# Design review: a minibinder against a DUF1643 domain-containing protein

Target, a DUF1643 domain-containing protein: MPNNNPGNTNVLTGNMKTTAVFSRDGKYRYLLEKEWDETLPKAAIIMIQAGTADTVKMDTTTMLCVTNACDNSFGSISILNLFSSIHSDIPLSDKVNNAMIVRCCDEADKIIFAFGKGKQHLERKLEVLKMLEGYKEKFCCIADKRGRTLFHPLAPQVRREWILVPFQNEVNT

Starting binder: MKMTLEEVLKKIADEVKDYELVYYESLESRDGKKQYFIFEFKDKNGEIIYRPYVVKDGKLKRLPGSR

Backbone model:
């Protein structure tokens, strides 16, 4: 086979497998999963509401999750949300979303809670934490350099760097 | 080796006999080698119990849940 590469170059080839799970009517996204290195740990990331990213199109949040998970030595991410409805004025979830959260978090090595602090959606945050309470050893969240915690990936303080710290179920402070 | 919902329910019957089954879902693992059965039960006080199980190589194992 002929060598198609210039002599003083370093050719690297990478793969990324993306899996997306939508409801049949397309109004809910239950999972967006990206895998690039099966030898590295798996991260489950729990945010607020599903966006429109799919197997090809990325949104800003998805790009930040991939880049920062890679920088933290993960080989895959499973993007999950409190609410699986896409672009709804009223965020909605269903039992399929709950089941997907449990499965992905069982498979993950770390569970990154990235849905922000405060009273917004507190009942749903607490419900998800109850579903996952047996996995507390996997719990972490995104901190900034000042030690503030539980950021969403779009927060300006953490867009360029994640510091992952143990999560102590402090959702309303 | 896979199990049906009926087979799983028979195996856990004594463990959940005092609970009302409210919802279940079955999912395969990422590599297809495991089946997840994710149950939601209601106890006599109306509280929801999240009870996941996994089946691998024909063996049923209870996973961590709410209790």
């Amino acid at each position: 086979m002929p060598n198609n590469n210039p002599g003083n170059t370093n050719v690297l080839t990478g793969n990324m497998k993306t899996t997306a799970v939508f409801s049949r009517d397309g109004k809910y996204r239950y999972l967006l999963e990206k895998e690039w290195d099966e030898t590295l740990p798996k991260a489950a990331i729990i945010m607020i509401q599903a966006g429109t990213a799919d197997t090809v199109k990325m949104d800003t949040t998805t790009m930040l999750c991939v880049t920062n998970a890679c920088d933290n030595s993960f080989g895959s991410i499973s993007i999950l949300n409190l609410f699986s409805s896409i672009h709804s004025d009223i965020p909605l979830s269903d039992k399929v979303n709950n089941a997907m959260i449990v499965r992905c978090c069982d498979e993950a090595d770390k569970i990154i809670f990235a849905f922000g602090k405060g009273k917004q959606h507190l009942e749903r945050k607490l419900e998800v934490l109850k579903m996952l309470e047996g996995y507390k050893e996997k719990f972490c969240c995104i901190a900034d350099k000042r030690g503030r915690t539980l950021f969403h990936p779009l927060a300006p303080q953490v867009r360029r760097e994640w510091i992952l710290v143990p999560f102590q179920n402090e959702v309303n402070t | 080796m896979k199990m049906t919902l009926e087979e799983v329910l028979k195996k856990i019957a004594d463990e959940v006999k005092d609970y009302e089954l409210v919802y279940y879902e079955s999912l395969e693992s990422r590599d297809g080698k495991k089946q997840y059965f994710i149950f939601e039960f209601k106890d006599k006080n109306g509280e929801i119990i999240y009870r996941p199980y996994v089946v691998k190589d024909g063996k049923l194992k209870r996973l961590p849940g709410s209790r």

Every structure and binding outcome described here was computed rather than measured.

## Round 1

Changing binder tyrosine 23 to histidine and arginine 30 to methionine left predicted potency about equal, and the starting design remained the parent sequence. His23 still lay against target Lys95. Loop residue Met30 gave up arginine's salt bridges to target Glu33, Glu35 and Glu107 and its hydrogen bonds, settling against Thr19 and Arg103. New packing, including binder Glu25 against target Lys95 and Val96, may have compensated.

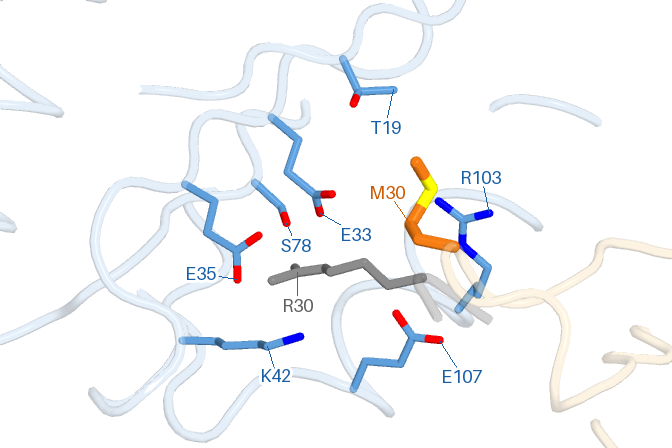
Arginine 30 to methionine (old side chain gray, new orange), with target residues including Thr19, Glu33 and Arg103 in blue. In every panel, a dashed line is a polar contact in that particular model; the text counts only contacts that most of the models share.

## Round 2

Following the change of glutamate 40 to aspartate, the binder was predicted to bind less tightly than the parent sequence. Asp40 kept the salt bridge to target Lys95, but the binder's third strand lost polar links to target Glu127 and Lys130. Reaching Lys95 with a shorter side chain may have shifted the sheet.

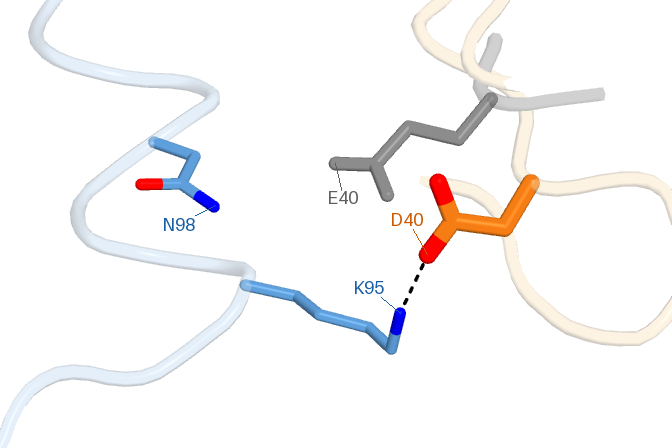
Glutamate 40 to aspartate, with target Lys95 and Asn98.

## Round 3

The variant with serine 29 to aspartate and tyrosine 50 to phenylalanine was a worse predicted binder. Asp29 put negative charge beside target Glu107. Phe50, lacking a hydroxyl, lost the hydrogen bond to target Glu127, and its strand let go of Lys130. Either change could have been responsible.

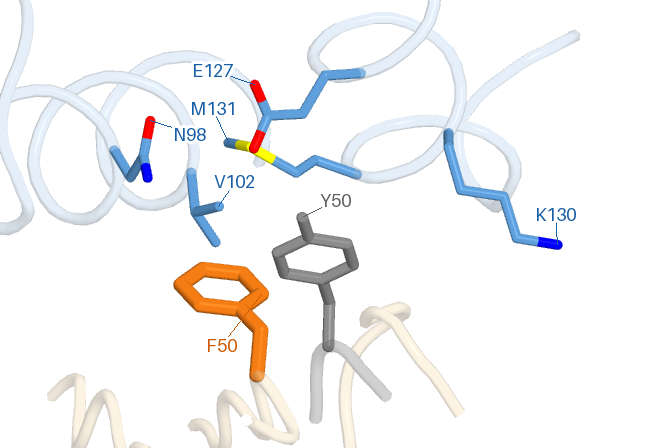
Tyrosine 50 to phenylalanine, with target Glu127, Lys130 and Met131.

## Round 4

When the binder took on tyrosine 23 to phenylalanine, its modelled engagement was enhanced, and this variant became the parent sequence. On the first strand, Phe23 touched target Val96 as well as Lys95, plausibly suiting a less polar ring. Binder Leu27 also reached target Met100, and binder Glu40 hydrogen-bonded to target Asn98.

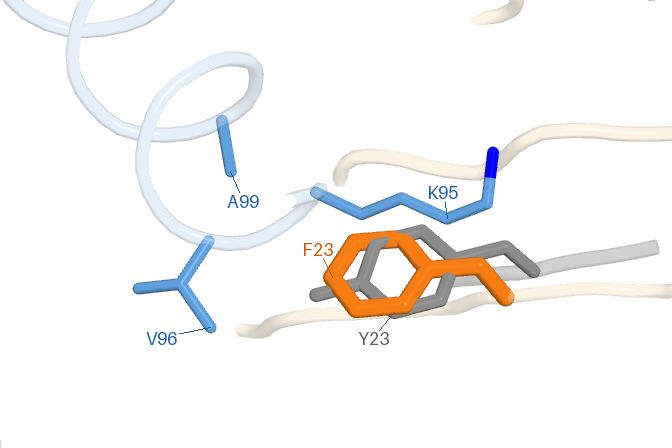
Tyrosine 23 to phenylalanine, with target Lys95, Val96 and Ala99.

## Round 5

Changing serine 29 to asparagine lowered predicted potency relative to the new parent sequence. Ser29 had only grazed target Arg103 and Glu107, whereas Asn29 packed against Glu107 and hydrogen-bonded to it. These added contacts did not explain the decline.

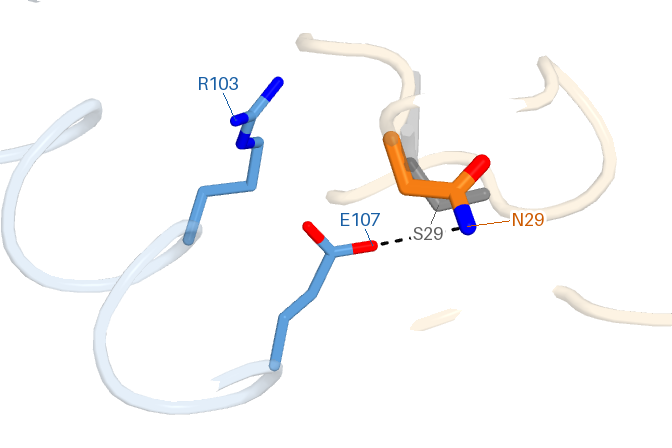
Serine 29 to asparagine, with target Arg103 and Glu107.

## Round 6

After changes of tyrosine 36 to asparagine and proline 64 to isoleucine, the binder was expected to bind far less tightly and could not be placed reliably. Tyr36, on the second strand, had covered target Arg103, Asp106 and Glu107 and hydrogen-bonded to Asp106. Loop residue Pro64 had rested on target Gly134 and Tyr135. Losing either the aromatic ring or proline's rigidity could have mattered.

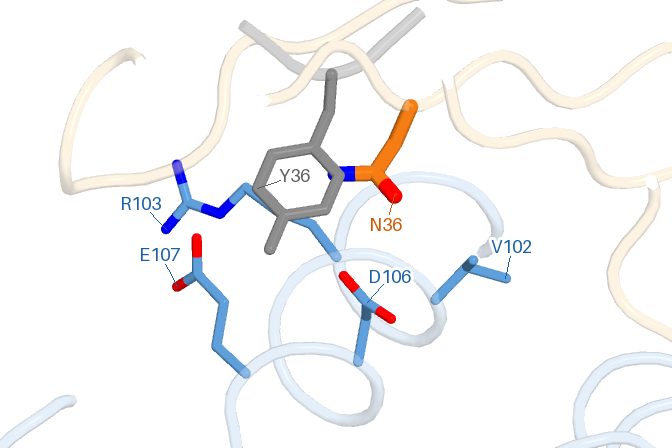
Tyrosine 36 to asparagine, with target Arg103, Asp106 and Glu107.

## Round 7

The variant with glutamate 25 to methionine and glutamate 40 to glycine was a far worse predicted binder, with no dependable bound arrangement. Binder Glu25 had contacted target Ala99, while binder Glu40 had engaged target Lys95 and Asn98. Glycine removes that side chain and tends to destabilize strands, although its effect was not isolated.

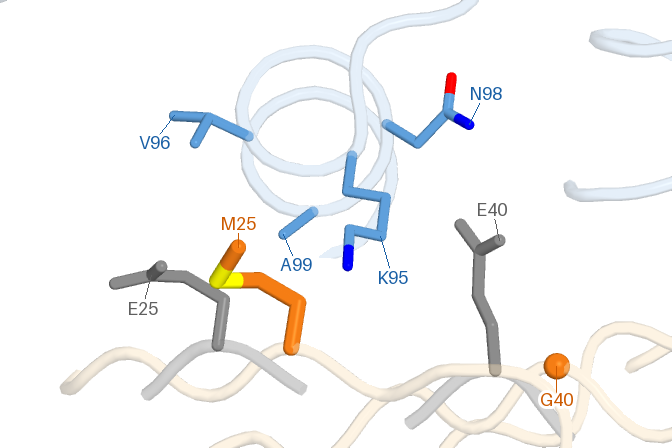
Glutamate 25 to methionine and glutamate 40 to glycine, with target Lys95, Asn98 and Ala99.

## Round 8

With arginine 30 changed to lysine, computed engagement was severely impaired. Lys30 formed salt bridges to target Glu33 and Glu35 but lost the hydrogen bonds to Ser76, Ser78 and Glu107. Packing on target Val96 and Met100 also disappeared. Positive charge alone was apparently no substitute for arginine's branched tip.

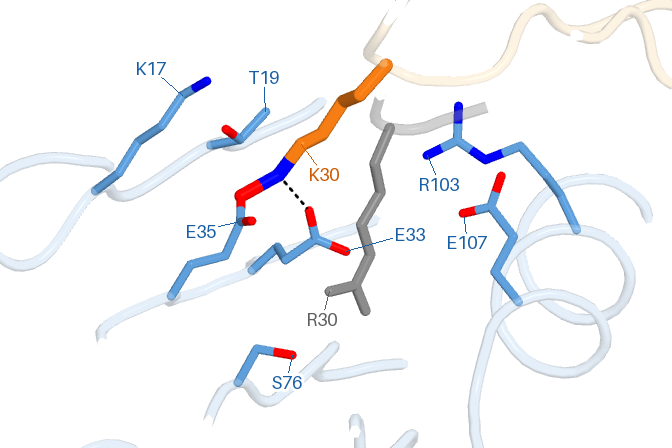
Arginine 30 to lysine, with target Glu33, Glu35 and Ser76.

## Round 9

Changing arginine 30 to valine rendered the binder far less potent in the prediction. Val30 merely brushed target Lys17, Glu33 and Arg103, abandoning arginine's polar network. Since the longer methionine had been tolerated alongside His23, reach and shape may have mattered here.

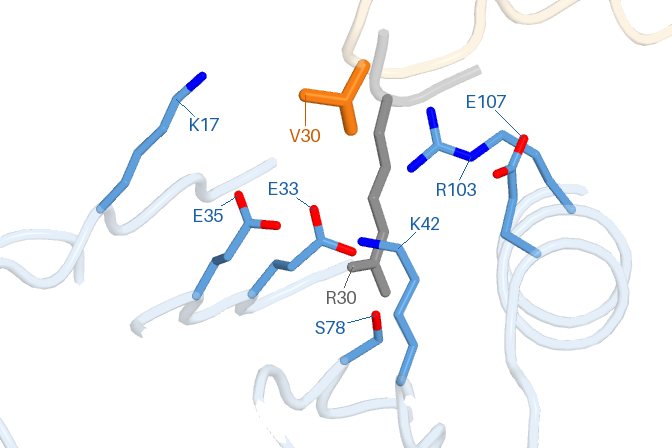
Arginine 30 to valine, with target Lys17, Glu33 and Arg103.

## Round 10

Following glutamate 25 to valine and proline 52 to tyrosine, the binder was predicted to bind more tightly, and both changes entered the parent sequence. Val25 kept the contact with target Ala99, using a nonpolar side chain suited to strands. On the third strand, Tyr52 still touched target Val102 and added a hydrogen bond to the Met131 backbone. Either could have helped, despite lost contacts with target Val96 and Asn98.

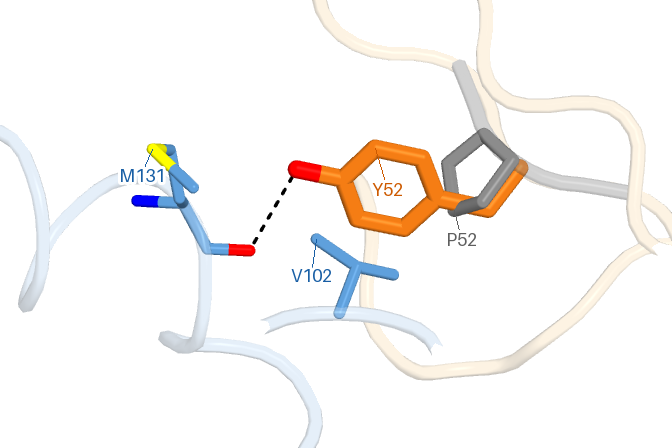
Proline 52 to tyrosine, with target Val102 and Met131.

## Round 11

The variant with serine 29 to alanine and tyrosine 36 to histidine was modelled as a worse binder than the parent sequence. Ala29, like serine, scarcely met the target. His36 kept the hydrogen bond to target Asp106, but its packing moved from Asp106 to Glu107, and binder Arg30 lost its bond to target Ser78. The smaller ring may have fitted the helix less well.

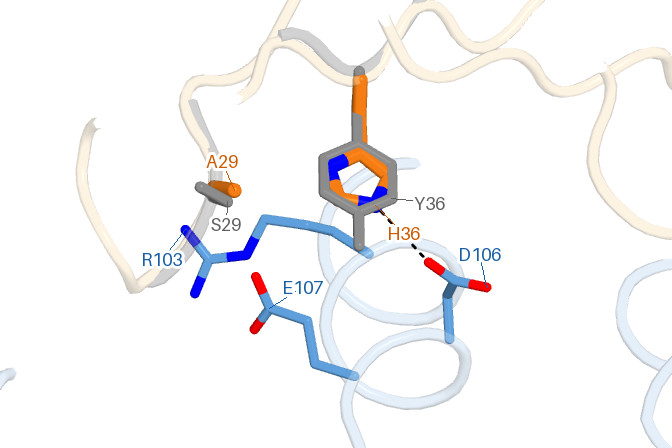
Tyrosine 36 to histidine and serine 29 to alanine, with target Arg103, Asp106 and Glu107.

## Round 12

When the binder took on phenylalanine 23 to tyrosine and glutamate 28 to proline, predicted engagement was enhanced, and both changes were kept. The restored Tyr23 stayed against target Lys95, now joined by binder Val25. Pro28 retained the backbone hydrogen bond to target Arg103. Proline may have stiffened the strand's end or removed an unhelpful charge, but it was not tested alone. Phenylalanine's contact with target Val96 had already gone, so reversal perhaps cost little.

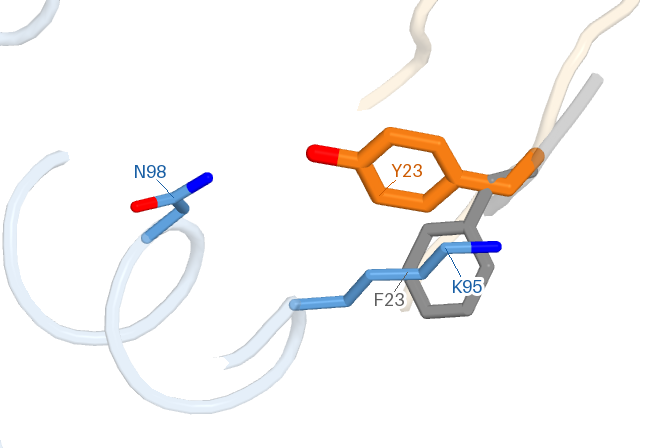
Phenylalanine 23 to tyrosine, with target Lys95 and Asn98.

## Round 13

Changing tyrosine 50 to arginine left computed potency about equal, and the parent sequence stood. Arg50 stayed against target Met131 and exchanged packing on Lys130 for a salt bridge to Glu127, apparently an even trade.

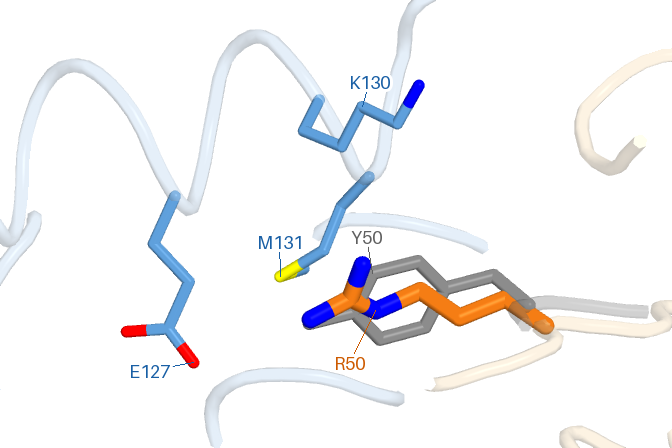
Tyrosine 50 to arginine, with target Glu127, Lys130 and Met131.

## Round 14

After proline 28 to arginine and leucine 63 to methionine, the binder was expected to bind less tightly. Arg28 kept the backbone bond to target Arg103, and loop residue Met63 still touched target Asp106. Binder Arg30, however, lost its packing on target Lys42 and its hydrogen bonds to Ser76 and Glu107, suggesting that its loop had shifted.

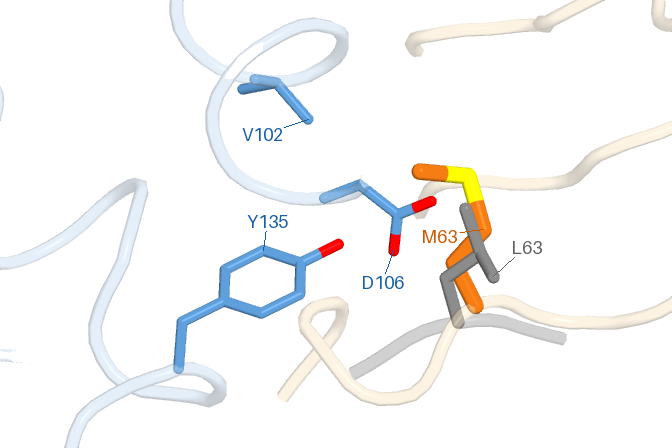
Leucine 63 to methionine, with target Val102, Asp106 and Tyr135.

## Round 15

The variant with arginine 30 to phenylalanine and tyrosine 50 to glycine was a far worse predicted binder. Phe30 lay against target Thr19, Glu33 and Arg103 but could form no salt bridges. Gly50 gave up the packing on target Lys130 and Met131, and binder Tyr52 lost its hydrogen bond. Both changes plausibly contributed.

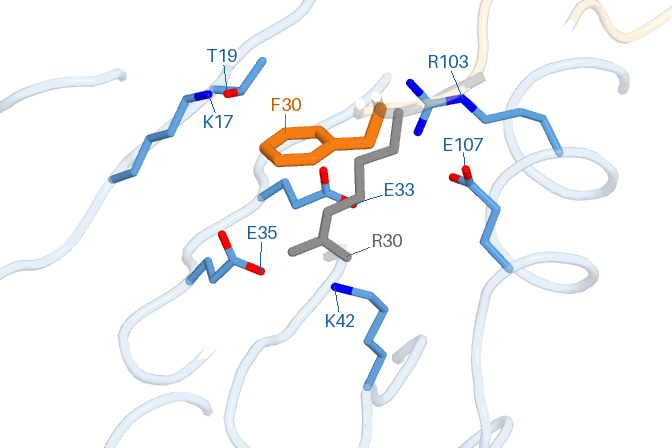
Arginine 30 to phenylalanine, with target Thr19, Glu33 and Arg103.

## Round 16

With arginine 30 changed to tyrosine and tyrosine 52 to glutamate, modelled engagement was severely impaired. Tyr30 touched target Thr19 and Glu33 without arginine's polar bonds. Glu52 stayed on target Val102 but lost the bond to Met131. New hydrogen bonds elsewhere, to target Glu127, Glu133 and Gly134, apparently could not compensate.

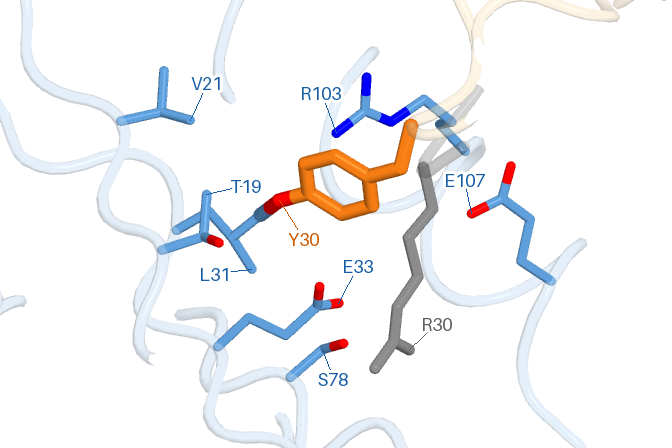
Arginine 30 to tyrosine, with target Thr19, Glu33 and Glu107.

## The best design

The best design came from round 12: MKMTLEEVLKKIADEVKDYELVYYVSLPSRDGKKQYFIFEFKDKNGEIIYRYYVVKDGKLKRLPGSR

It differed from the start by Val25, Pro28 and Tyr52, and was predicted to bind far better, with a confidently modelled interface.

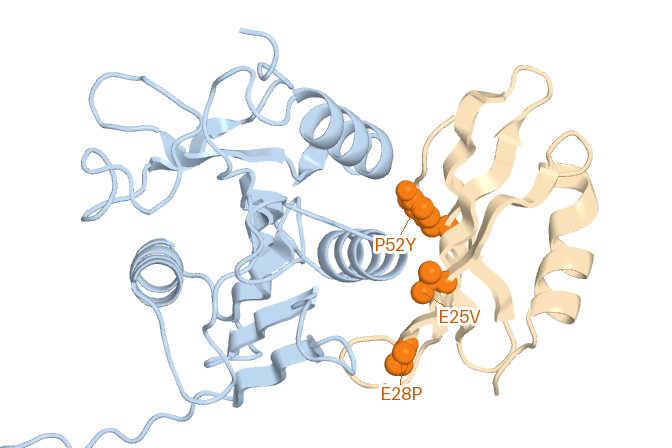
The final complex, with the target pale blue, the binder pale orange and side chains differing from the start as orange spheres.

## What the predictions favored

The predictions favored a largely nonpolar sheet against the target helix spanning Lys95 to Glu107. The binder supplied an aromatic ring at position 23, aliphatic Val25, Leu27 and Ile38, and Tyr36, which combined packing with a hydrogen bond. Against the target's Met131 helix, tyrosine or arginine served at binder position 50, with tyrosine at 52. Val25, Pro28 and Tyr52 each arrived in a paired change, so their individual value remained uncertain.

Binder position 30 favored arginine, reaching target Glu33, Glu35 and Ser76. Only methionine, paired with His23, matched it, while variants carrying lysine, valine or an aromatic ring fared far worse. The predictions also argued against replacing binder Ser29, shrinking Tyr36 or shortening Glu40, although Glu40 was not among the final design's contacts.